Q: The target is a fibronectin type III-like domain-containing protein: MTQESFLVNLQTNVSVTSKNPPIISVSVKNTHSSEVATILKWESPLDPAALALGLVSVIPAGTTEPIRINALKISRAMPPGSESLVTLGPGESATNTLELREPIVPGSVWASGDPATVWLSGRWMAVWLGLTKDDLQKDMQKLQAVGAGVGSLIGRWESNKVLI

The starting minibinder is: MYYEIELDVNIGDLSEEKYEKFKEFLKENYGLEEPDDYKVTFEIRGPDEEEALEKIEEILKILF

This is the structural model for those sequences.
């Protein structure tokens, strides 16, 4: 298996946890049968700041274009700490929960009675194939190389779309 | 017309009082729950320059 092909095994899924207040659950599953991977949460589906980073897209009912949601660029202190890493063995998942509340998403989006379309997308900043969080904590050079593409995979990700 | 305005804030440089006010602003307006020592850049975008400047003035009022 090539390293580029592995990222297709990291499946991002969004589900609706609540419509009022509007809450979604975002999961990442490692669907590979045998390989372990460690994911940097930063700018991933698992980032607690995913909403603030502008990773969420919303198309209100009866419209065709995503609304403009104000977003931040966040520059985090290097190197990433252990809390920013998630190790997924074969078949394992991790989740993130996001509330799409005012003023971030205007309440008018939810008021029409017809559902809006919601999904997430972004780029993996770093995915280390065959390495655990413990392995990476012992190898500071790999953690310091985030974004340089050395020893880690980088690529696009996109979730399914949900109606809310 | 489309205006994009970037405002860089190094959260680690804020006084304790300003840090707490700014942290609440980020939580309330952007959903950023657990700010650490990092830099935040605001990308305030819109078709109206006056609207963009009003948003920046709101942020500056917190910081200064």
């Amino acid at each position: 298996m090539t390293q580029e092909s592995f990222l297709v095994n990291l499946q991002t899924n969004v589900s609706v946890t609540s419509k009022n207040p509007p809450i979604i659950s975002v999961s990442v599953k490692n669907t590979h049968s045998s390989e372990v991977a460690t994911i940097l949460k930063w700018e991933s589906p698992l980032d607690p700041a995913a909403l603030a980073l502008g990773l969420v897209s919303v198309i209100p009912a009866g419209t065709t274009e995503p609304i403009r949601i104000n977003a931040l660029k966040i520059s985090r202190a290097m190197p990433p700490g252990s809390e920013s890493l998630v190790t997924l063995g074969p078949g394992e998942s991790a989740t993130n929960t996001l509330e799409l509340r005012e003023p971030i998403v205007p309440g008018s989006v939810w008021a029409s009675g017809d559902p809006a379309t919601v999904w997430l997308s972004g780029r993996w900043m770093a995915v280390w194939l065959g390495l655990t969080k413990d392995d990476l904590q012992k190898d500071m050079q790999k953690l310091q190389a985030v974004g340089a593409g050395v020893g880690s995979l980088i690529g696009r990700w996109e979730s399914n779309k949900v109606l809310i | 017309m489309y205006y994009e305005i970037e405002l860089d804030v190094n959260i680690g440089d804020l006084s304790e009082e300003k840090y707490e006010k700014f942290k609440e602003f980020l939580k309330e307006n952007y959903g950023l729950e657990e700010p650490d020592d990092y830099k935040v850049t605001f990308e305030i975008r819109g078709p109206d320059e006056e609207e963009a400047l009003e948003k920046i003035e709101e942020i500056l009022k917190i910081l200064f």

All structures and binding effects here are computed predictions, not experimental findings.

The first candidate changes the binder's L to F at position 32, K to S at 39, F to N at 42 and E to D at 43. What happens?

A: Predicted binding is weaker. Originally, loop residue L32 rests against the target's A49, A52 and I74. In the binder's second strand, K39 and E43 pair with the target's backbone, F42 touches its L72, and E43 forms a salt bridge with its K73. The candidate has no reliable pose, and no single mutation can be blamed.

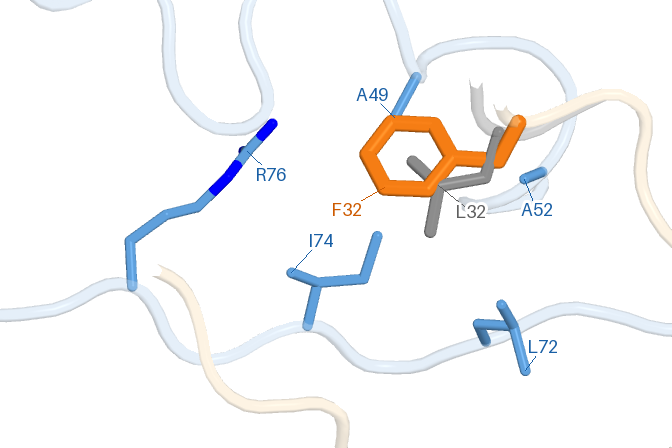
L to F at position 32, with the old side chain gray, the new orange, and target A49, A52, L72 and I74 blue. In every panel, a dashed line is a polar contact in that particular model; some don't hold up in repeat predictions, and the text doesn't count them.

Q: What about E to L at position 6, E to S at 28, D to E at 37 and K to V at 39?

A: Predicted binding weakens. The binder's E6 and D37 only graze the target, while E28 and K39 hydrogen-bond through their backbones to target R101 and S75. With the candidate's placement uncertain, the cause is unclear.

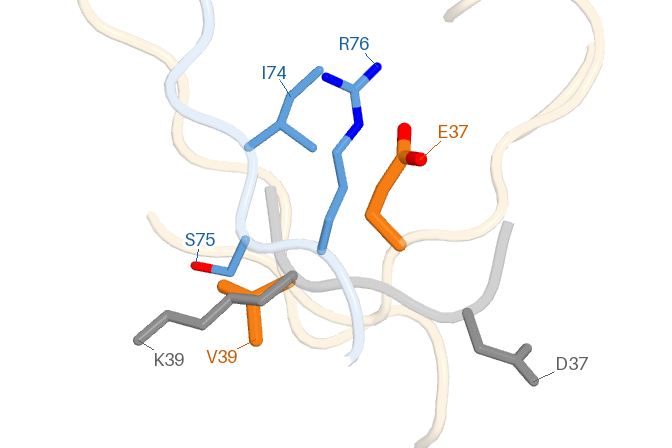
K to V at position 39 and D to E at 37, beside target I74, S75 and R76.

Q: And E to M at position 28 with Y to S at 30?

A: This also gives weaker predicted binding. Y30, in the binder's first helix, lies against target N70, A71 and L72. Serine may be too small to replace its ring, but the mutations are not separated and no dependable pose emerges.

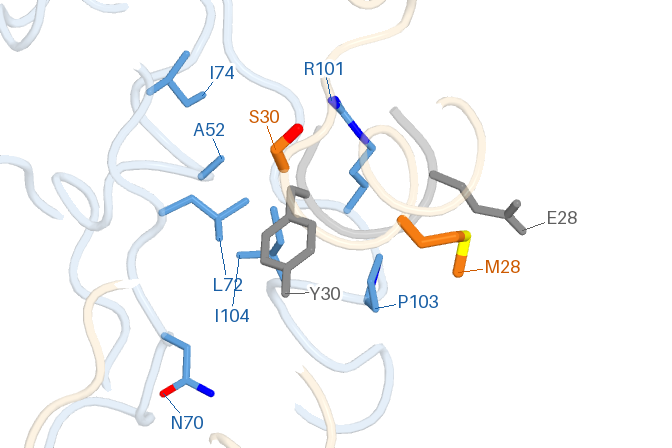
Y to S at position 30 and E to M at 28, near target N70, L72 and R101.

Q: L to V at position 26, N to S at 29, Y to L at 38 and K to R at 55?

A: Binding is predicted to be weaker. The three helical residues only brush the target, whereas the binder's Y38 leans on target I74 and R76. The new contacts cannot be placed reliably.

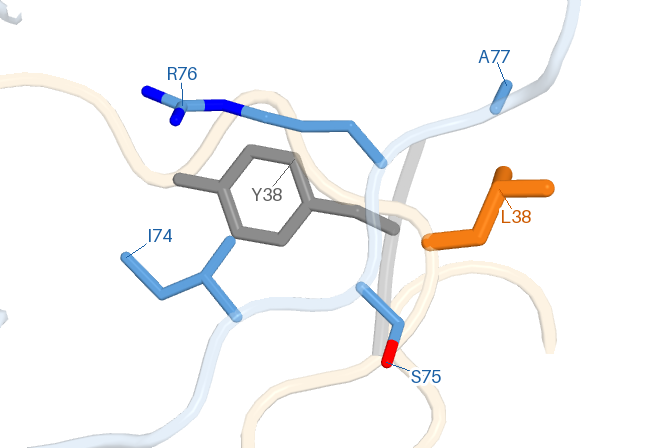
Y to L at position 38, laid onto the earlier pose beside target I74 and R76.

Q: Y to F at position 2 with Y to I at 38?

A: Predicted binding is weaker, so the starting design remains the incumbent. The binder's Y2 scarcely reaches target R68. Losing the ring at 38 may matter more, though there is no trustworthy pose to confirm it.

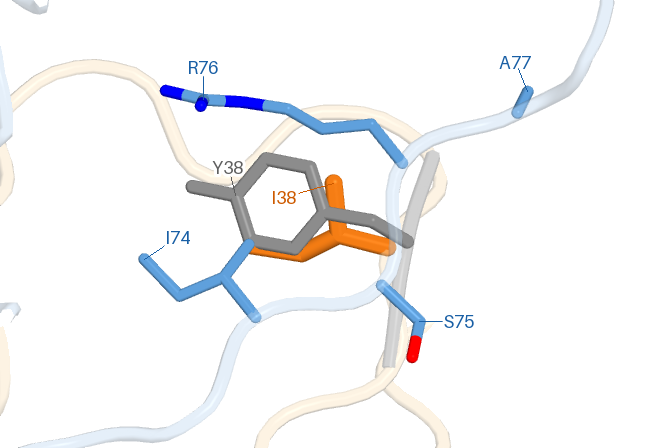
Y to I at position 38, beside target I74, S75, R76 and A77.

Q: What does D to V at position 37 do?

A: Predicted binding is far stronger, making this the incumbent. Aspartate in this loop hardly touches target A77, while valine settles against target I74, plausibly giving the loop a nonpolar anchor. Elsewhere, binder Y2 gains a hydrogen bond to target R68, and binder Y30 shifts from target N70 and A71 to A52.

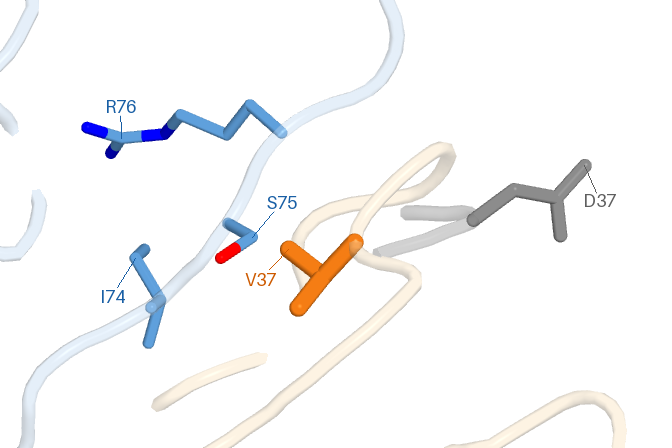
D to V at position 37, beside target I74, S75 and R76.

Q: Y to F at position 30, K to H at 39, E to I at 43 and R to Y at 45?

A: Predicted binding strengthens, and all four carry forward. The binder's F30 meets target N70, A71 and L72. Its H39 and I43 preserve the backbone pairing, with I43 lying along target K73, and its Y45 extends packing from target R68 to I69 and N70. More nonpolar contact may help, but the credit belongs to the group.

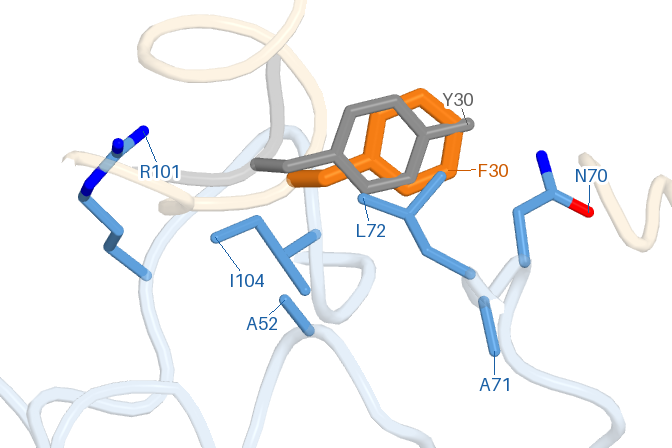
Y to F at position 30, near target A52, N70, A71 and L72.

Q: L to F at position 32 with P to K at 47?

A: The pair gives stronger predicted binding and joins the incumbent. The binder's F32 keeps contact with target L72 and I74 and adds A49 and A52, while position 47 makes no lasting contact. The ring probably covers this hydrophobic patch better, although it is not tested alone. It also appears in the first candidate, so a losing group need not condemn each member.

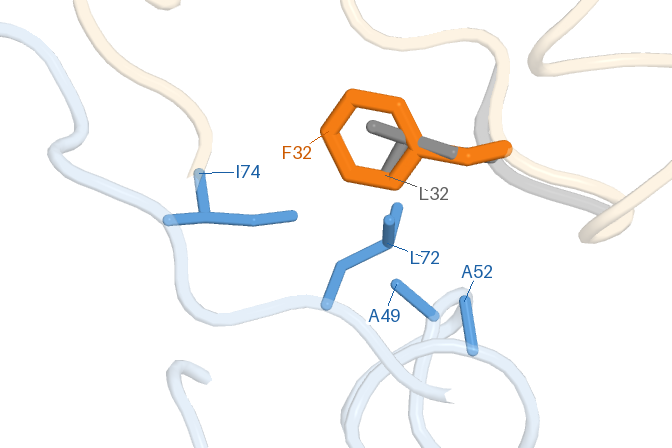
L to F at position 32, beside target A49, A52, L72 and I74.

Q: E to T at position 33 and Y to D at 38?

A: Predicted binding is about the same, and the incumbent stays. Position 33 has no steady partner either way. Binder D38 loses the backbone hydrogen bond to target S75, with little apparent cost.

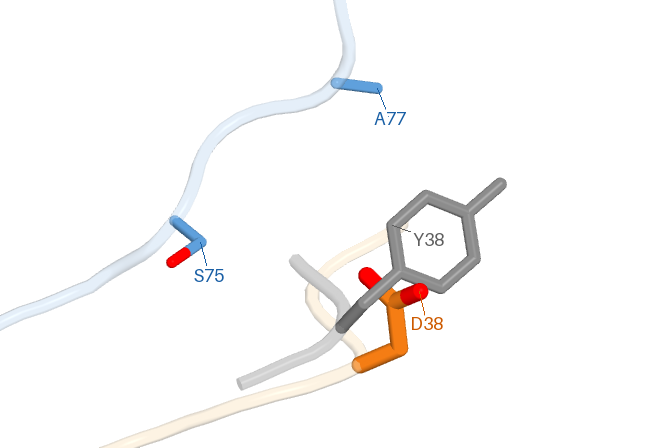
Y to D at position 38, beside target S75 and A77.

Q: Y to L at position 38 alone?

A: There is little change in predicted binding, and it is not kept. Leucine retains the backbone bond to target S75 and adds packing against S75 and A77, without evident benefit.

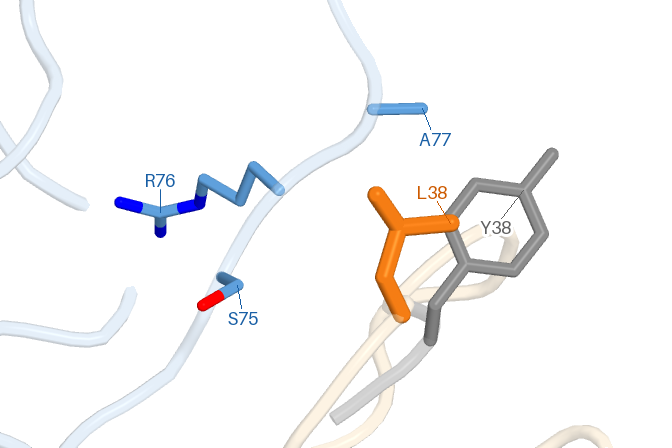
Y to L at position 38, beside target S75, R76 and A77.

Q: Y to S at position 2, F to M at 32, V to I at 37 and F to W at 42?

A: Predicted binding is far weaker. All four original residues touch the target: Y2 at R68, F32 at the hydrophobic patch, V37 at I74 and F42 at L72. No reliable pose shows which replacement matters.

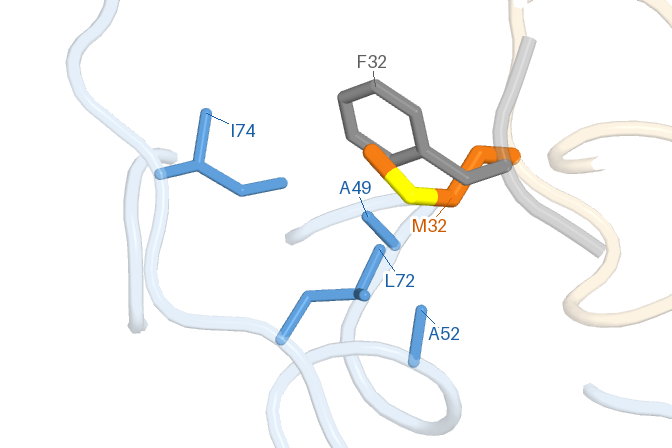
F to M at position 32, laid onto the earlier pose beside target A49, A52, L72 and I74.

Q: T to D at position 41?

A: Binding is predicted to weaken. Both residues pair with and lie against target K73, but the binder's Y38 loses its backbone bond to target S75. Aspartate's poor fit to strands may outweigh any attraction to lysine.

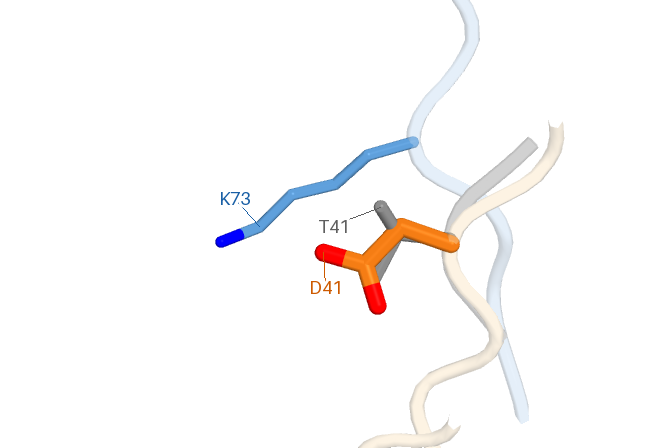
T to D at position 41, beside target K73.

Q: I to M at position 43?

A: Predicted binding comes out weaker. Methionine keeps the backbone bond to target A71 and touches A71 and K73, but K73 loses its salt bridge with binder E6 and its packing with binder T41. Branched isoleucine may hold this arrangement more firmly.

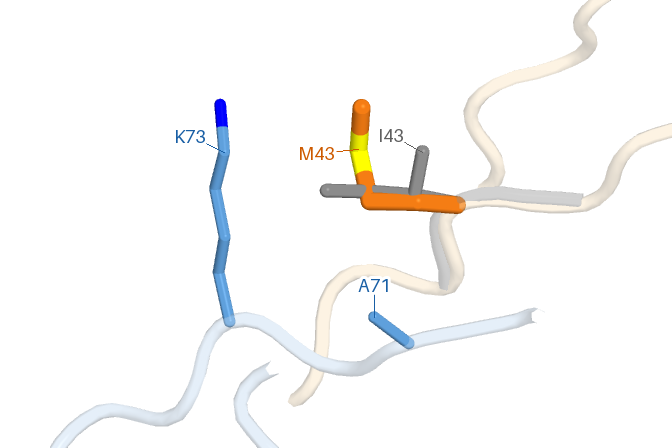
I to M at position 43, beside target A71 and K73.

Q: V to A at position 37?

A: This makes predicted binding far weaker. Alanine loses target I74 and only skims S75, while binder D36 comes near the similarly charged target E83. That supports the idea of valine as an anchor.

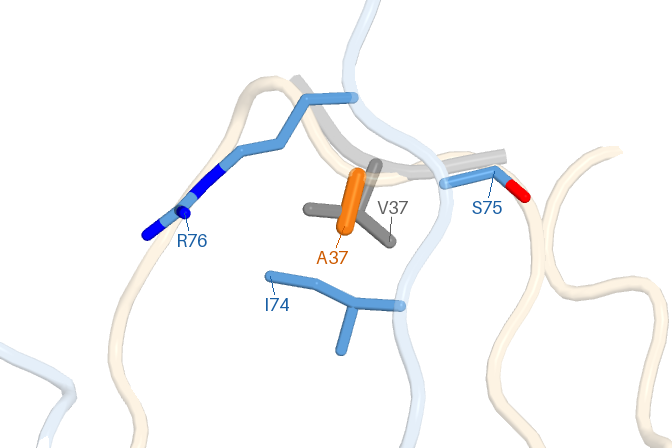
V to A at position 37, beside target I74, S75 and R76.

Q: E to L at position 28 with E to I at 34?

A: Predicted binding is essentially unchanged, so neither is kept. Position 28 loses its hydrogen bond to target R101. Replacing binder E34 removes both a salt bridge with target R76 and a repulsion from target D47, which may offset each other.

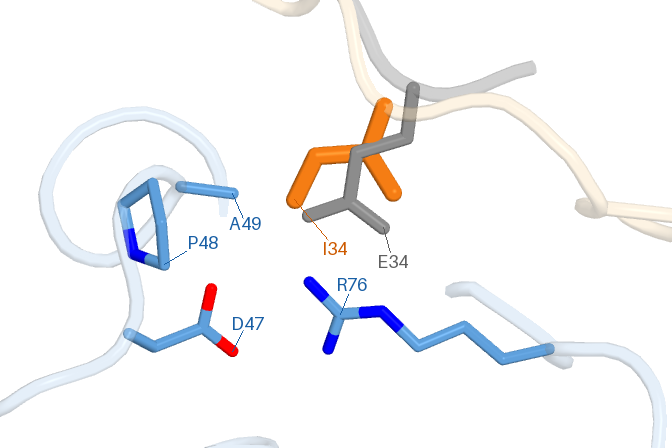
E to I at position 34, near target D47 and R76.

Q: F to W at position 42 by itself?

A: Predicted binding is far weaker. Tryptophan still touches target L72, and other binder residues even gain contacts, so contacts do not explain the drop. The larger ring may fit poorly.

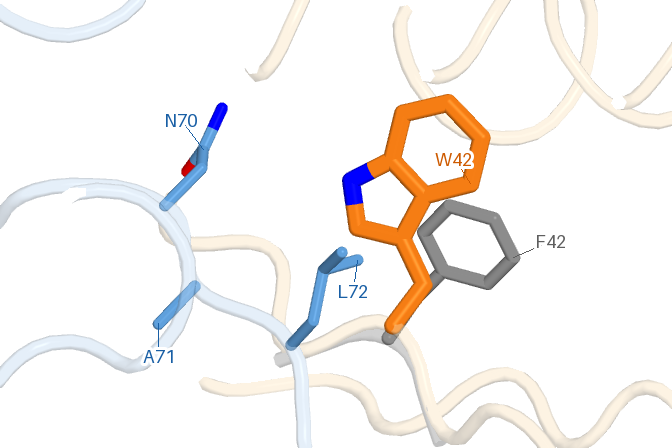
F to W at position 42, beside target N70, A71 and L72.

Q: And F to V at position 42?

A: Predicted binding is stronger, and this becomes the incumbent. Valine still meets target L72, while binder V40 shifts from target L72 to I74 and binder E28 loses its bond to target R101. A compact, strand-favoring side chain may let the strands sit together better.

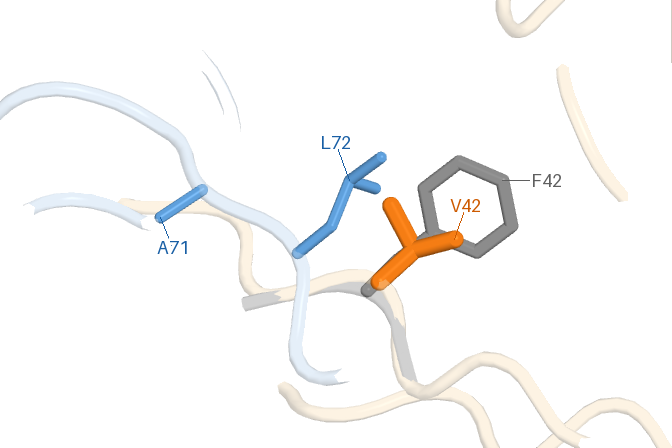
F to V at position 42, beside target A71 and L72.

Q: Y to D at position 38, on its own?

A: Predicted binding holds about level, and tyrosine stays. Aspartate keeps the backbone bond to target S75 and contact with A77, but gives up packing against S75 and R76. The ring appears dispensable here.

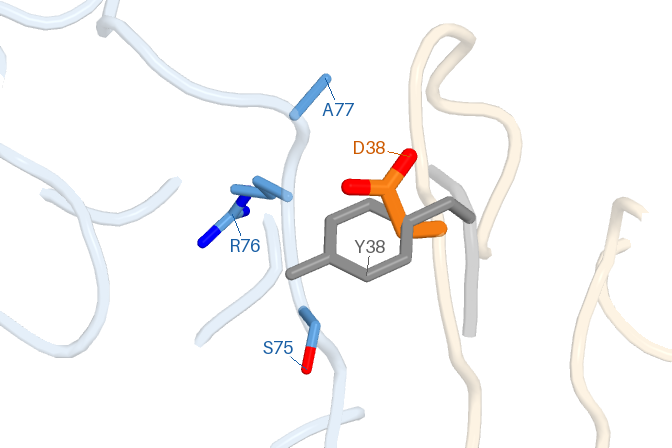
Y to D at position 38, beside target S75, R76 and A77.

Q: Which design is best overall?

A: The incumbent, with far stronger predicted binding than the start, is: MYYEIELDVNIGDLSEEKYEKFKEFLKENFGFEEPDVYHVTVIIYGKDEEEALEKIEEILKILF

It carries the new residues F30, F32, V37, H39, V42, I43, Y45 and K47.

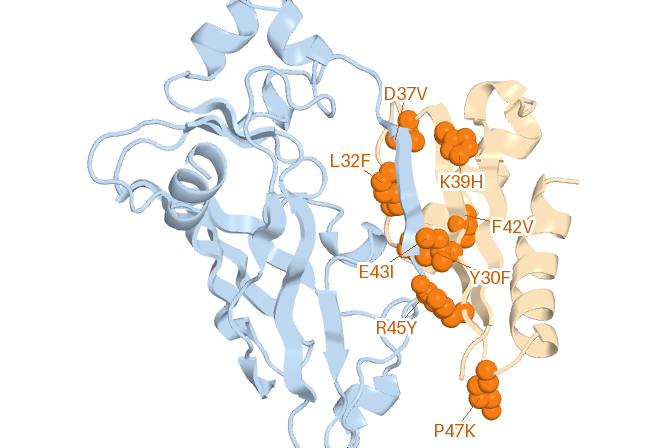
The final complex, with the target pale blue, the binder pale orange and changed side chains as orange spheres.

Q: What does this target want from a binder?

A: The predictions favor a strand whose positions 38, 39, 41 and 43 pair with the backbone of target S75, K73 and A71, with nonpolar side chains covering target L72 and I74. Single mutations support valine at binder positions 37 and 42, threonine at 41 and isoleucine at 43, although V37 is not among the final pose's main contacts. Aromatic rings at 30, 32 and 45 also line the interface, but their support comes from grouped mutations. Position 38 tolerates leucine or aspartate in the later designs.

The predictions disfavor alanine or aspartate at 37, aspartate at 41, methionine at 43 and tryptophan at 42.